How does a small helical protein grip a surface that is both greasy and positively charged? On this target, the GTE12-like transcription factor of Vigna unguiculata, methionines and a tryptophan lie among lysines and arginines. A binder has to cover nonpolar side chains while leaving the charges access to water or a partner.

The target sequence is: MSQKEWKKREKKRKVEDATRMDNCKRMQCWMMMKRLMVGRYAWVFKKNDLNKKIMSLRDIELKLKRLEYSKVDDFADDMRKVFSYPLGYPSKSEVHRIAREISQSFEFKWKTTKNKWILEKQNL

The starting binder, 66 residues forming two helices joined by a loop, is: QSDSSSSDSDAELDRMYAEFAKELKEEMEEYENGGKKDDDSITRSDWDEIFRDAPKFLSMLLKQNQ

Computed backbone of the complex, before any changes:
Amino acid sequence: MSQKEWKKREKKRKVEDATRMDNCKRMQCWMMMKRLMVGRYAWVFKKNDLNKKIMSLRDIELKLKRLEYSKVDDFADDMRKVFSYPLGYPSKSEVHRIAREISQSFEFKWKTTKNKWILEKQNL
Amino acid sequence: QSDSSSSDSDAELDRMYAEFAKELKEEMEEYENGGKKDDDSITRSDWDEIFRDAPKFLSMLLKQNQ
Repeated sequence: MSQKEWKKREKKRKVEDATRMDNCKRMQCWMMMKRLMVGRYAWVFKKNDLNKKIMSLRDIELKLKRLEYSKVDDFADDMRKVFSYPLGYPSKSEVHRIAREISQSFEFKWKTTKNKWILEKQNL
Repeated sequence: QSDSSSSDSDAELDRMYAEFAKELKEEMEEYENGGKKDDDSITRSDWDEIFRDAPKFLSMLLKQNQ
């Protein structure tokens, strides 16, 4: 096995370890979700509550409380499902514009947060 | 070194909640001072409800740490 292959496998293992869900990460995920529930654009995501087949912020909160996320990215995938409904509005609509802004803000925060978790594992 | 998933985890959760509660309080004060409203703007009572819900979530997480 080459040095490059060994290094790649070890990096992958560290990322998997650092991104396993735990209570500290659950609290951070919960805070990200709750800001959207109480923020000035909460009304955009309350529309998801009208259809039980559409993922809602309330659904995500219940899954967090029930420890139903084993990997942190499973939480992010559910958040993306929540965003997909208002992103389906016409592109010139206020709902779509808000959802796009929030989705982009979430992806930036998520990338930064995951990097922080990975660095904390390496440093400690 | 052994896994330190006991009282150290509980203390970390408490610190995270305190920081989050402080940030939410600051955001609520900015919201009231800014005066901007939209159709379904969040009320003071909605903010109060969230502050009641957050300790319940934290308490549940602390119980999961045995």

Every structure and every effect on binding here is computed, not measured. Each variant is built on, and compared with, the best design so far, the incumbent.

What does M16L/G34T do? Both edits fall in the binder's first helix, where M16 rests on target M27 and Q28 and G34 has no stable partner.

Prediction: The pair is beneficial and becomes the incumbent. The binder shifts, placing L16 against target N23 and C24, while T34 stays unengaged. Branched leucine may fit better than flexible methionine, though neither edit is tested alone.

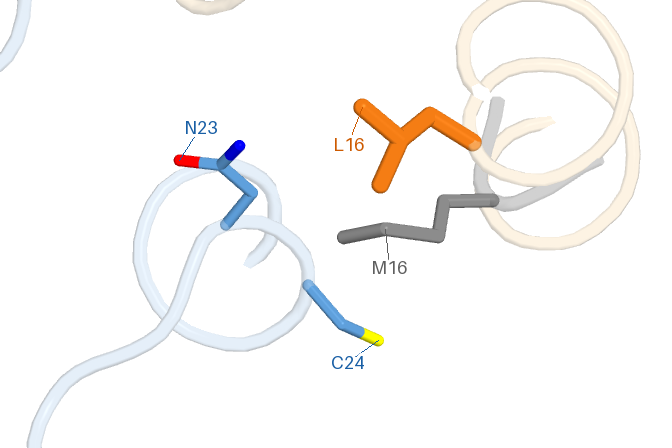
M16L by target N23 and C24, with the old binder overlaid on the new pose, the old side chain gray, the new orange and target residues blue. Here and below, any dashes link polar atoms that lie close in one sampled model; a bond that most other predictions lack is treated as absent in the text.

How about F20W/L24W/F57A? In the first helix, F20 lies on target M27 and M31, and L24 grazes M31. In the second, F57 sits among target R26, W30, L64 and K65.

Prediction: This variant is strongly deleterious, and no reliable pose emerges. Alanine probably leaves a hollow where the ring was, and the added tryptophans may crowd the interface.

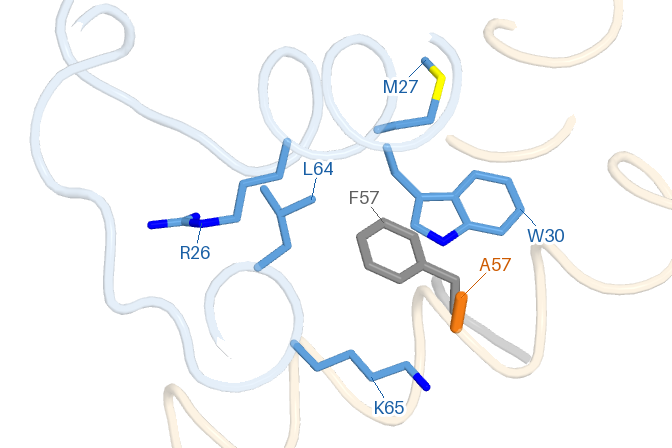
F57A laid onto the earlier pose, with target R26, M27, W30, L64 and K65.

What follows from L16F/Q64R? Binder L16 touches target N23 and C24, and Q64, near the end of the second helix, touches target L67.

Prediction: The effect is deleterious. F16 meets target C24 and Q28, and R64 keeps L67 while hydrogen bonding to the backbone of target K65. Packing on target W30 and M31 thins elsewhere, so the larger side chains may disturb the fit.

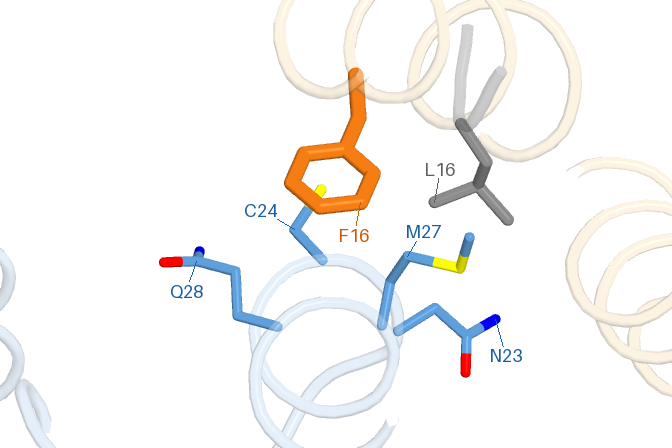
L16F with target N23, C24, M27 and Q28.

And the conservative pair E26D/S41T? Binder E26, in the first helix, brushes target K116, and S41, early in the second, brushes target R40.

Prediction: These edits are deleterious. Neither new residue holds a contact, and binder E23 leaves target M31. Such small changes in contact explain little, though aspartate generally favors a helix less than glutamate does.

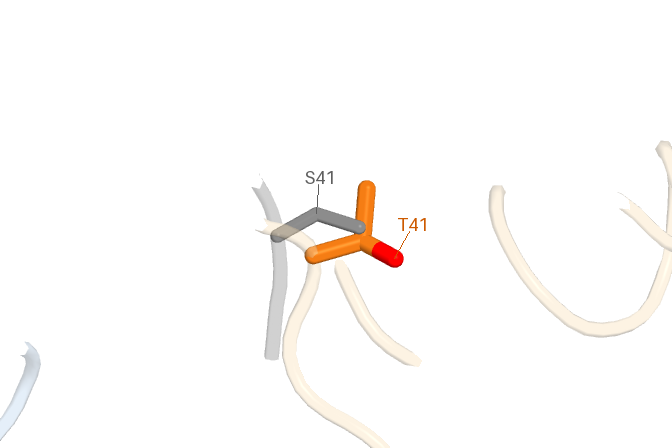
S41T, with no target residue near enough to draw.

What if D46E/D53E lengthens two acids in the second helix? D46 lies against target V38, while D53 touches target W30 and forms a salt bridge with K34.

Prediction: The result is neutral, and the incumbent stays. E46 retains target V38, and E53 retains W30 but gives up the bridge, which therefore seems dispensable here.

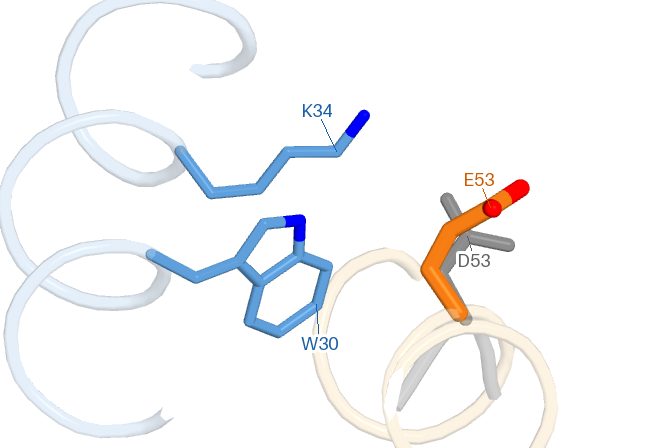
D53E with target W30 and K34.

Where does L16Q/S41W lead? It makes L16, on target N23 and C24, polar, and puts a large ring in place of S41, which just reaches target R40.

Prediction: The combination comes out neutral. Q16 disengages, while W41 packs against target R35, L36, Y41 and I102, with a backbone hydrogen bond to R40. Binder E27 loses its salt bridge to target R35, so gains and losses may cancel.

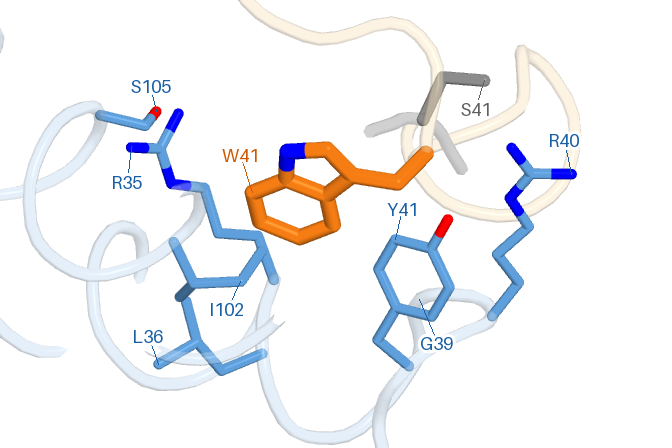
S41W with target R35, L36, R40, Y41 and I102.

What happens with E27Q/I50V/M60F? First-helix E27 pairs with target R35. In the second helix, I50 covers target W30, K34, R35 and V38, and M60 leans on target K65.

Prediction: Together they are deleterious. Uncharged Q27 only skims target R35, V50 keeps just W30 and K34, and F60 stays on K65. The lost salt bridge is a plausible cause, but it is not isolated.

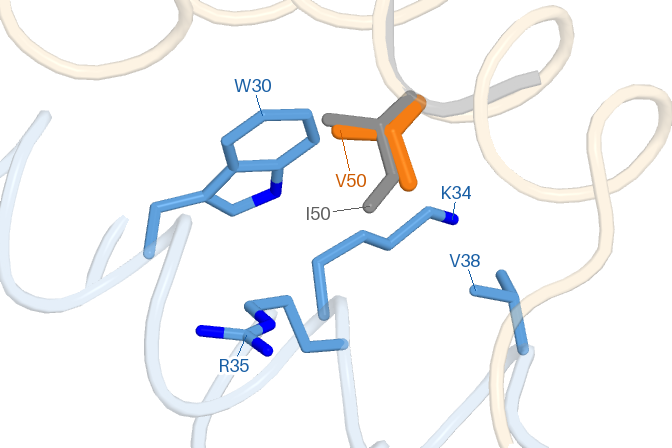
I50V with target W30, K34, R35 and V38.

How does S9E/I50T fare? S9, early in the first helix, has no steady partner, whereas I50 spans target W30, K34, R35 and V38.

Prediction: The variant is strongly beneficial and takes over as incumbent. The pose moves: T50 touches only target K34, E9 grazes target N23 and C24, and binder E12 and L13 settle onto that same patch. A smaller, more polar residue at 50 may let the helices reseat, although glutamate could also help by stabilizing its helix or complementing the basic target.

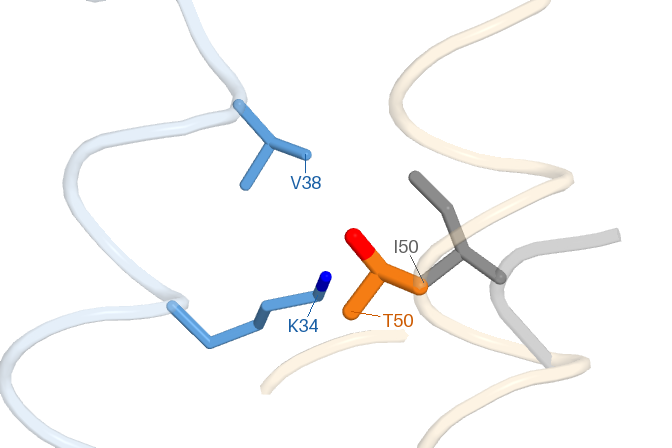
I50T by target K34 and V38, with the old binder overlaid on the new pose.

What about E9G/D46H/L61S? Binder E9 skims target N23 and C24, and D46 now pairs with target K46. L61, late in the second helix, packs on target N23, R26 and M27 and hydrogen bonds to N23 through its backbone.

Prediction: Here the effect is severely deleterious. H46 trades the salt bridge for target M37 and V38, S61 holds only target N23, and G9 barely reaches C24. The first helix loses packing at N23 and C24 too, suggesting that this end of the interface loosens.

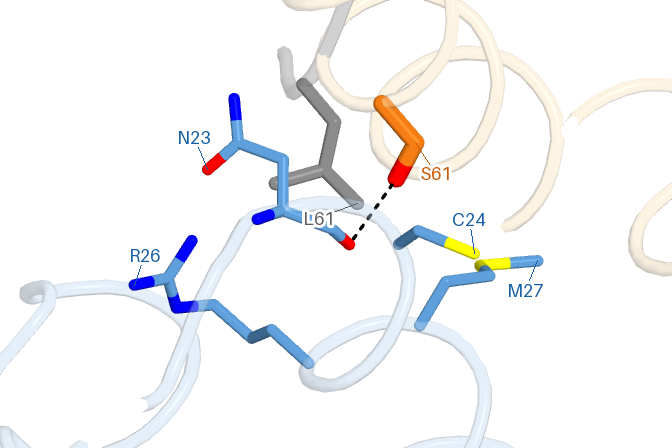
L61S with target N23, C24, R26 and M27.

What comes of S6K/A21V/D53E? S6 and A21, in the first helix, have no lasting target contacts. D53 touches target W30 and bridges to K34, but also sits near the like charge of target E61.

Prediction: This set is beneficial and is carried forward. K6 and V21 remain unengaged, while E53 forms a salt bridge with target K65. The longer acid may escape repulsion from E61. Since D53E was part of a neutral variant earlier, any benefit may depend on the new pose or come from the accompanying edits.

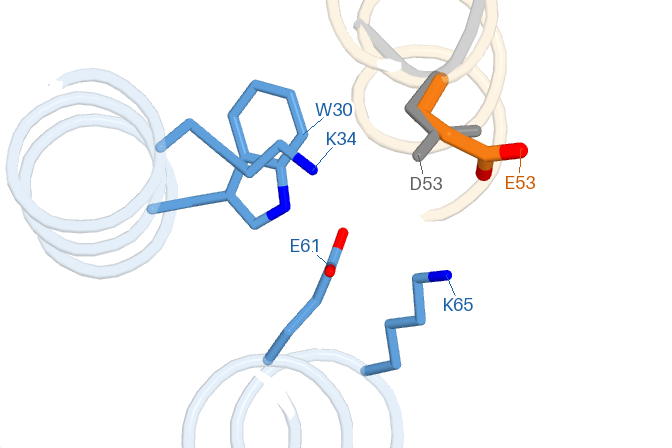
D53E with target W30, K34, E61 and K65.

What would L61P/Q64L do? Binder L61 rests on target N23 and M27, and Q64 hydrogen bonds to N23 and touches target L67.

Prediction: The pair is strongly deleterious. The binder shifts, P61 barely meets target R26 and L67, and L64 finds no partner. Proline probably distorts the helix as well as removing leucine's packing, and leucine at 64 cannot supply a side-chain hydrogen bond.

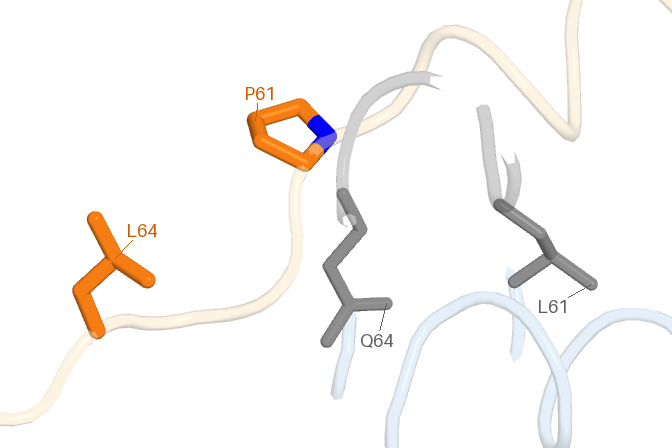
L61P and Q64L, with the old binder overlaid on the new pose and no target residue near enough to draw.

And D40Y/R52K? Both positions lie in the second helix, and neither steadily touches the target.

Prediction: The outcome is deleterious. The new residues make no stable contact either, yet binder Y31 and W47 both lose target G39. The effect seems indirect, and the contacts do not reveal its cause.

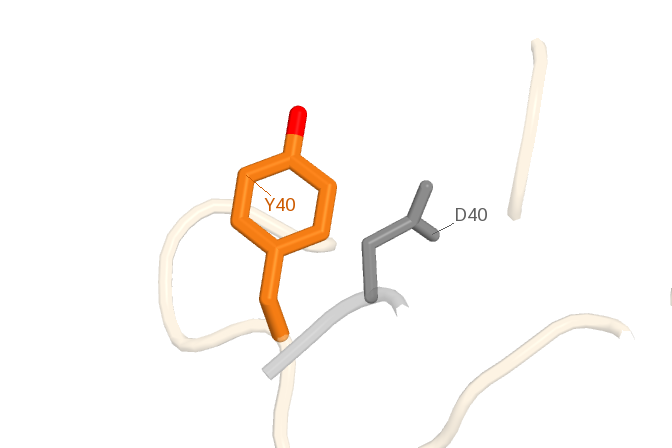
D40Y, with no target residue near enough to draw.

What does I42A/M60F change? In the second helix, I42 just reaches target K46, and M60 lies along target K65.

Prediction: This exchange is neutral. A42 still grazes target K46, and F60 covers target K65 and L67 as binder Q64 releases L67. Both positions appear tolerant of a change in size.

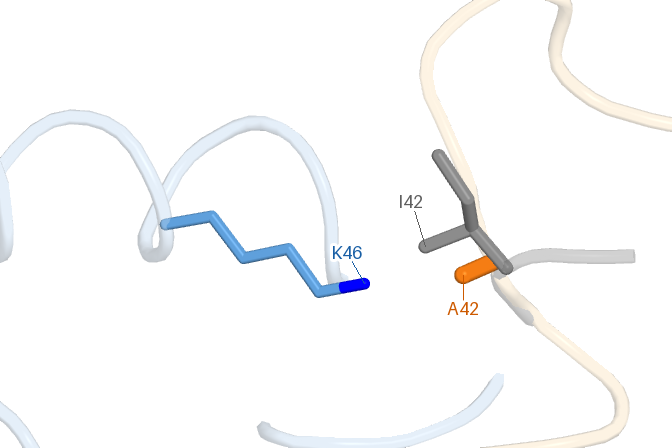
I42A with target K46.

How does the binder take D8R/D40Y/L61N? D8, in the first helix, and D40 have no steady partners, while L61 covers target N23 and M27.

Prediction: A large deleterious effect results. In a shifted pose, R8 brushes target L124, and Y40 packs on target A42, W43 and K46 and hydrogen bonds to the G39 backbone. Polar N61 disengages, however, and the first helix loses packing at target N23 and C24. The tyrosine's new contacts apparently cannot compensate.

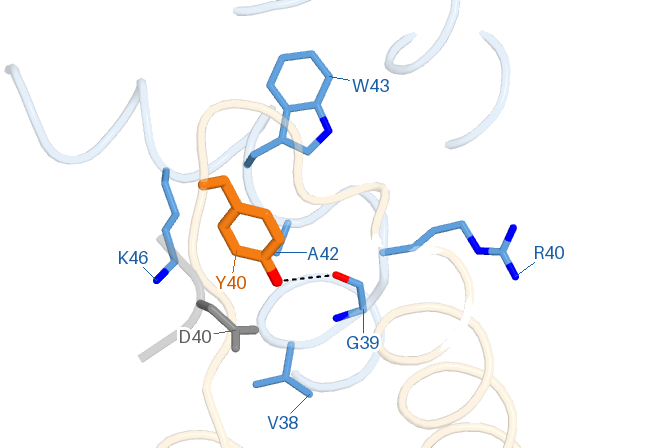
D40Y by target G39, A42, W43 and K46, with the old binder overlaid on the new pose.

What of E27R/L61N/Q64L? Binder E27 pairs with target R35, L61 sits on target N23 and M27, and Q64 engages target N23 and L67.

Prediction: The trio is severely deleterious. The pose changes, R27 and L64 have no steady partners, and N61 only grazes target N23. Arginine at 27 would be expected to repel target R35, adding to the losses at the other end.

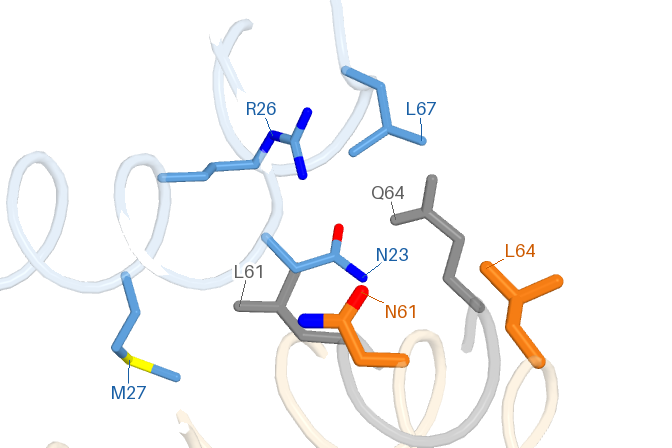
L61N and Q64L with target N23, R26, M27 and L67.

What follows from K36Q/A54G/F57I? K36, in the loop, has no stable contact. Second-helix A54 lies against target W30, and F57 nestles among target R26, M27, W30, L64 and K65.

Prediction: These edits are strongly deleterious. Q36 stays free, G54 only skims target M27 and W30, and I57 keeps just W30 and K65. Isoleucine probably cannot fill the space of a flat ring, and glycine may weaken the helix.

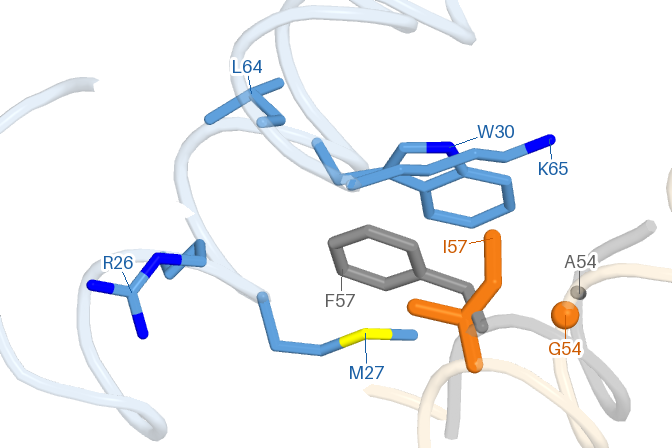
F57I and A54G with target R26, M27, W30, L64 and K65.

How about exchanging first-helix rings with Y17H/Y31F? Y17 touches target M27, and Y31 lies on target G39 and R40.

Prediction: The swap is neutral. H17 and F31 keep the same partners, suggesting that these positions use the ring more than the tyrosine hydroxyl.

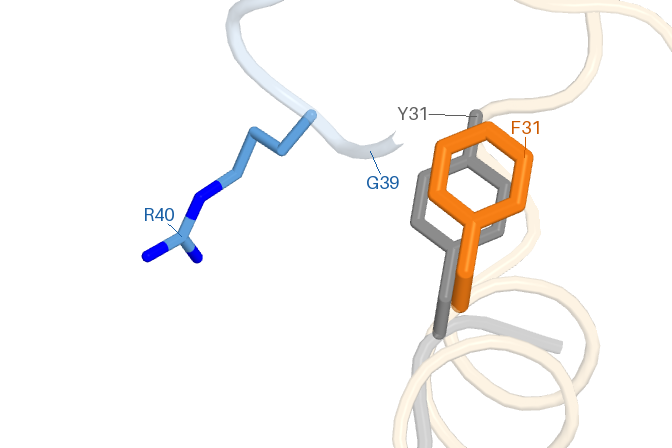
Y31F with target G39 and R40.

What does K36R/E53K bring? Loop residue K36 is unengaged, and E53 pairs with target K65.

Prediction: The effect is deleterious by a wide margin. R36 gains a salt bridge to target E94, but K53 has no partner, and binder D46 loses its bridge to target K46. A positive charge at 53 is probably unwelcome near target K34 and K65.

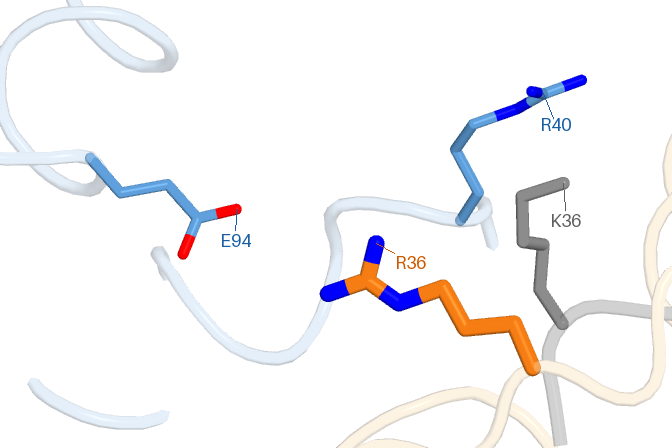
K36R with target R40 and E94.

And T43S/W47F/L61N, all in the second helix? T43 has no steady contact, W47 covers target V38 and G39, and L61 covers target N23 and M27.

Prediction: The variant is strongly deleterious. The binder shifts, and none of the new residues holds the target. The smaller ring at 47 may contribute, but every variant replacing L61 fares far worse, which points to that leucine even though it is never changed alone.

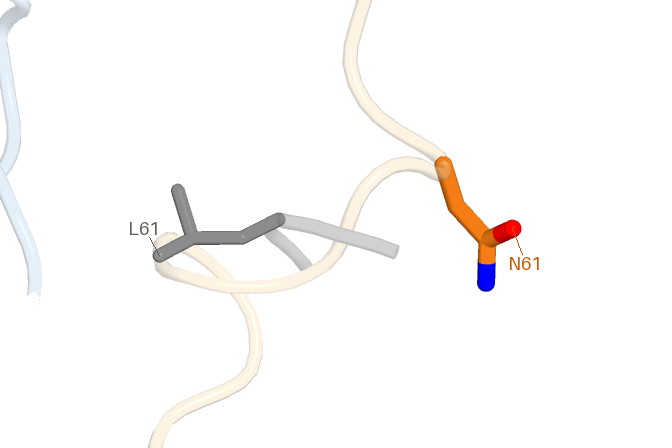
L61N, with the old binder overlaid on the new pose and no target residue near enough to draw.

The best design overall carries S6K/S9E/M16L/A21V/G34T/I50T/D53E. It is predicted to bind far better than the starting binder, with a confidently modelled interface.

Its sequence is: QSDSSKSDEDAELDRLYAEFVKELKEEMEEYENTGKKDDDSITRSDWDETFREAPKFLSMLLKQNQ

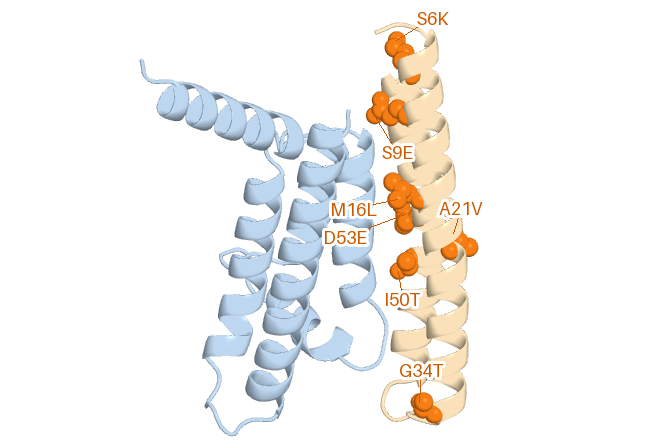
The final complex, with the target pale blue, the binder pale orange and side chains that differ from the start as orange spheres.

So what does this target want? The predictions favor a nonpolar core: binder L13, L16 and L61 around target N23, C24 and M27, F20 on target W30 and M31, and the ring of F57 among target R26, M27, W30, L64 and K65. A54 lies against target W30, with the smaller, polar T50 beside K34. Rings at binder 31 and 47 cover the target's V38 to R40 loop, and the amides of Q64 and N65 hydrogen bond to target N23.

Around that core they favor acids: binder E23 and E27 for target R35, D46 for K46, E49 for R58 and E53 for K65. Positions 17, 31, 42 and 60 appear to allow some variation. Because edits always come in groups, the cautions are inferences: avoid shrinking F57, putting polar residues or proline at 61, and making 27 or 53 positive. New contacts at the rim are not predicted to make up for a loosened core.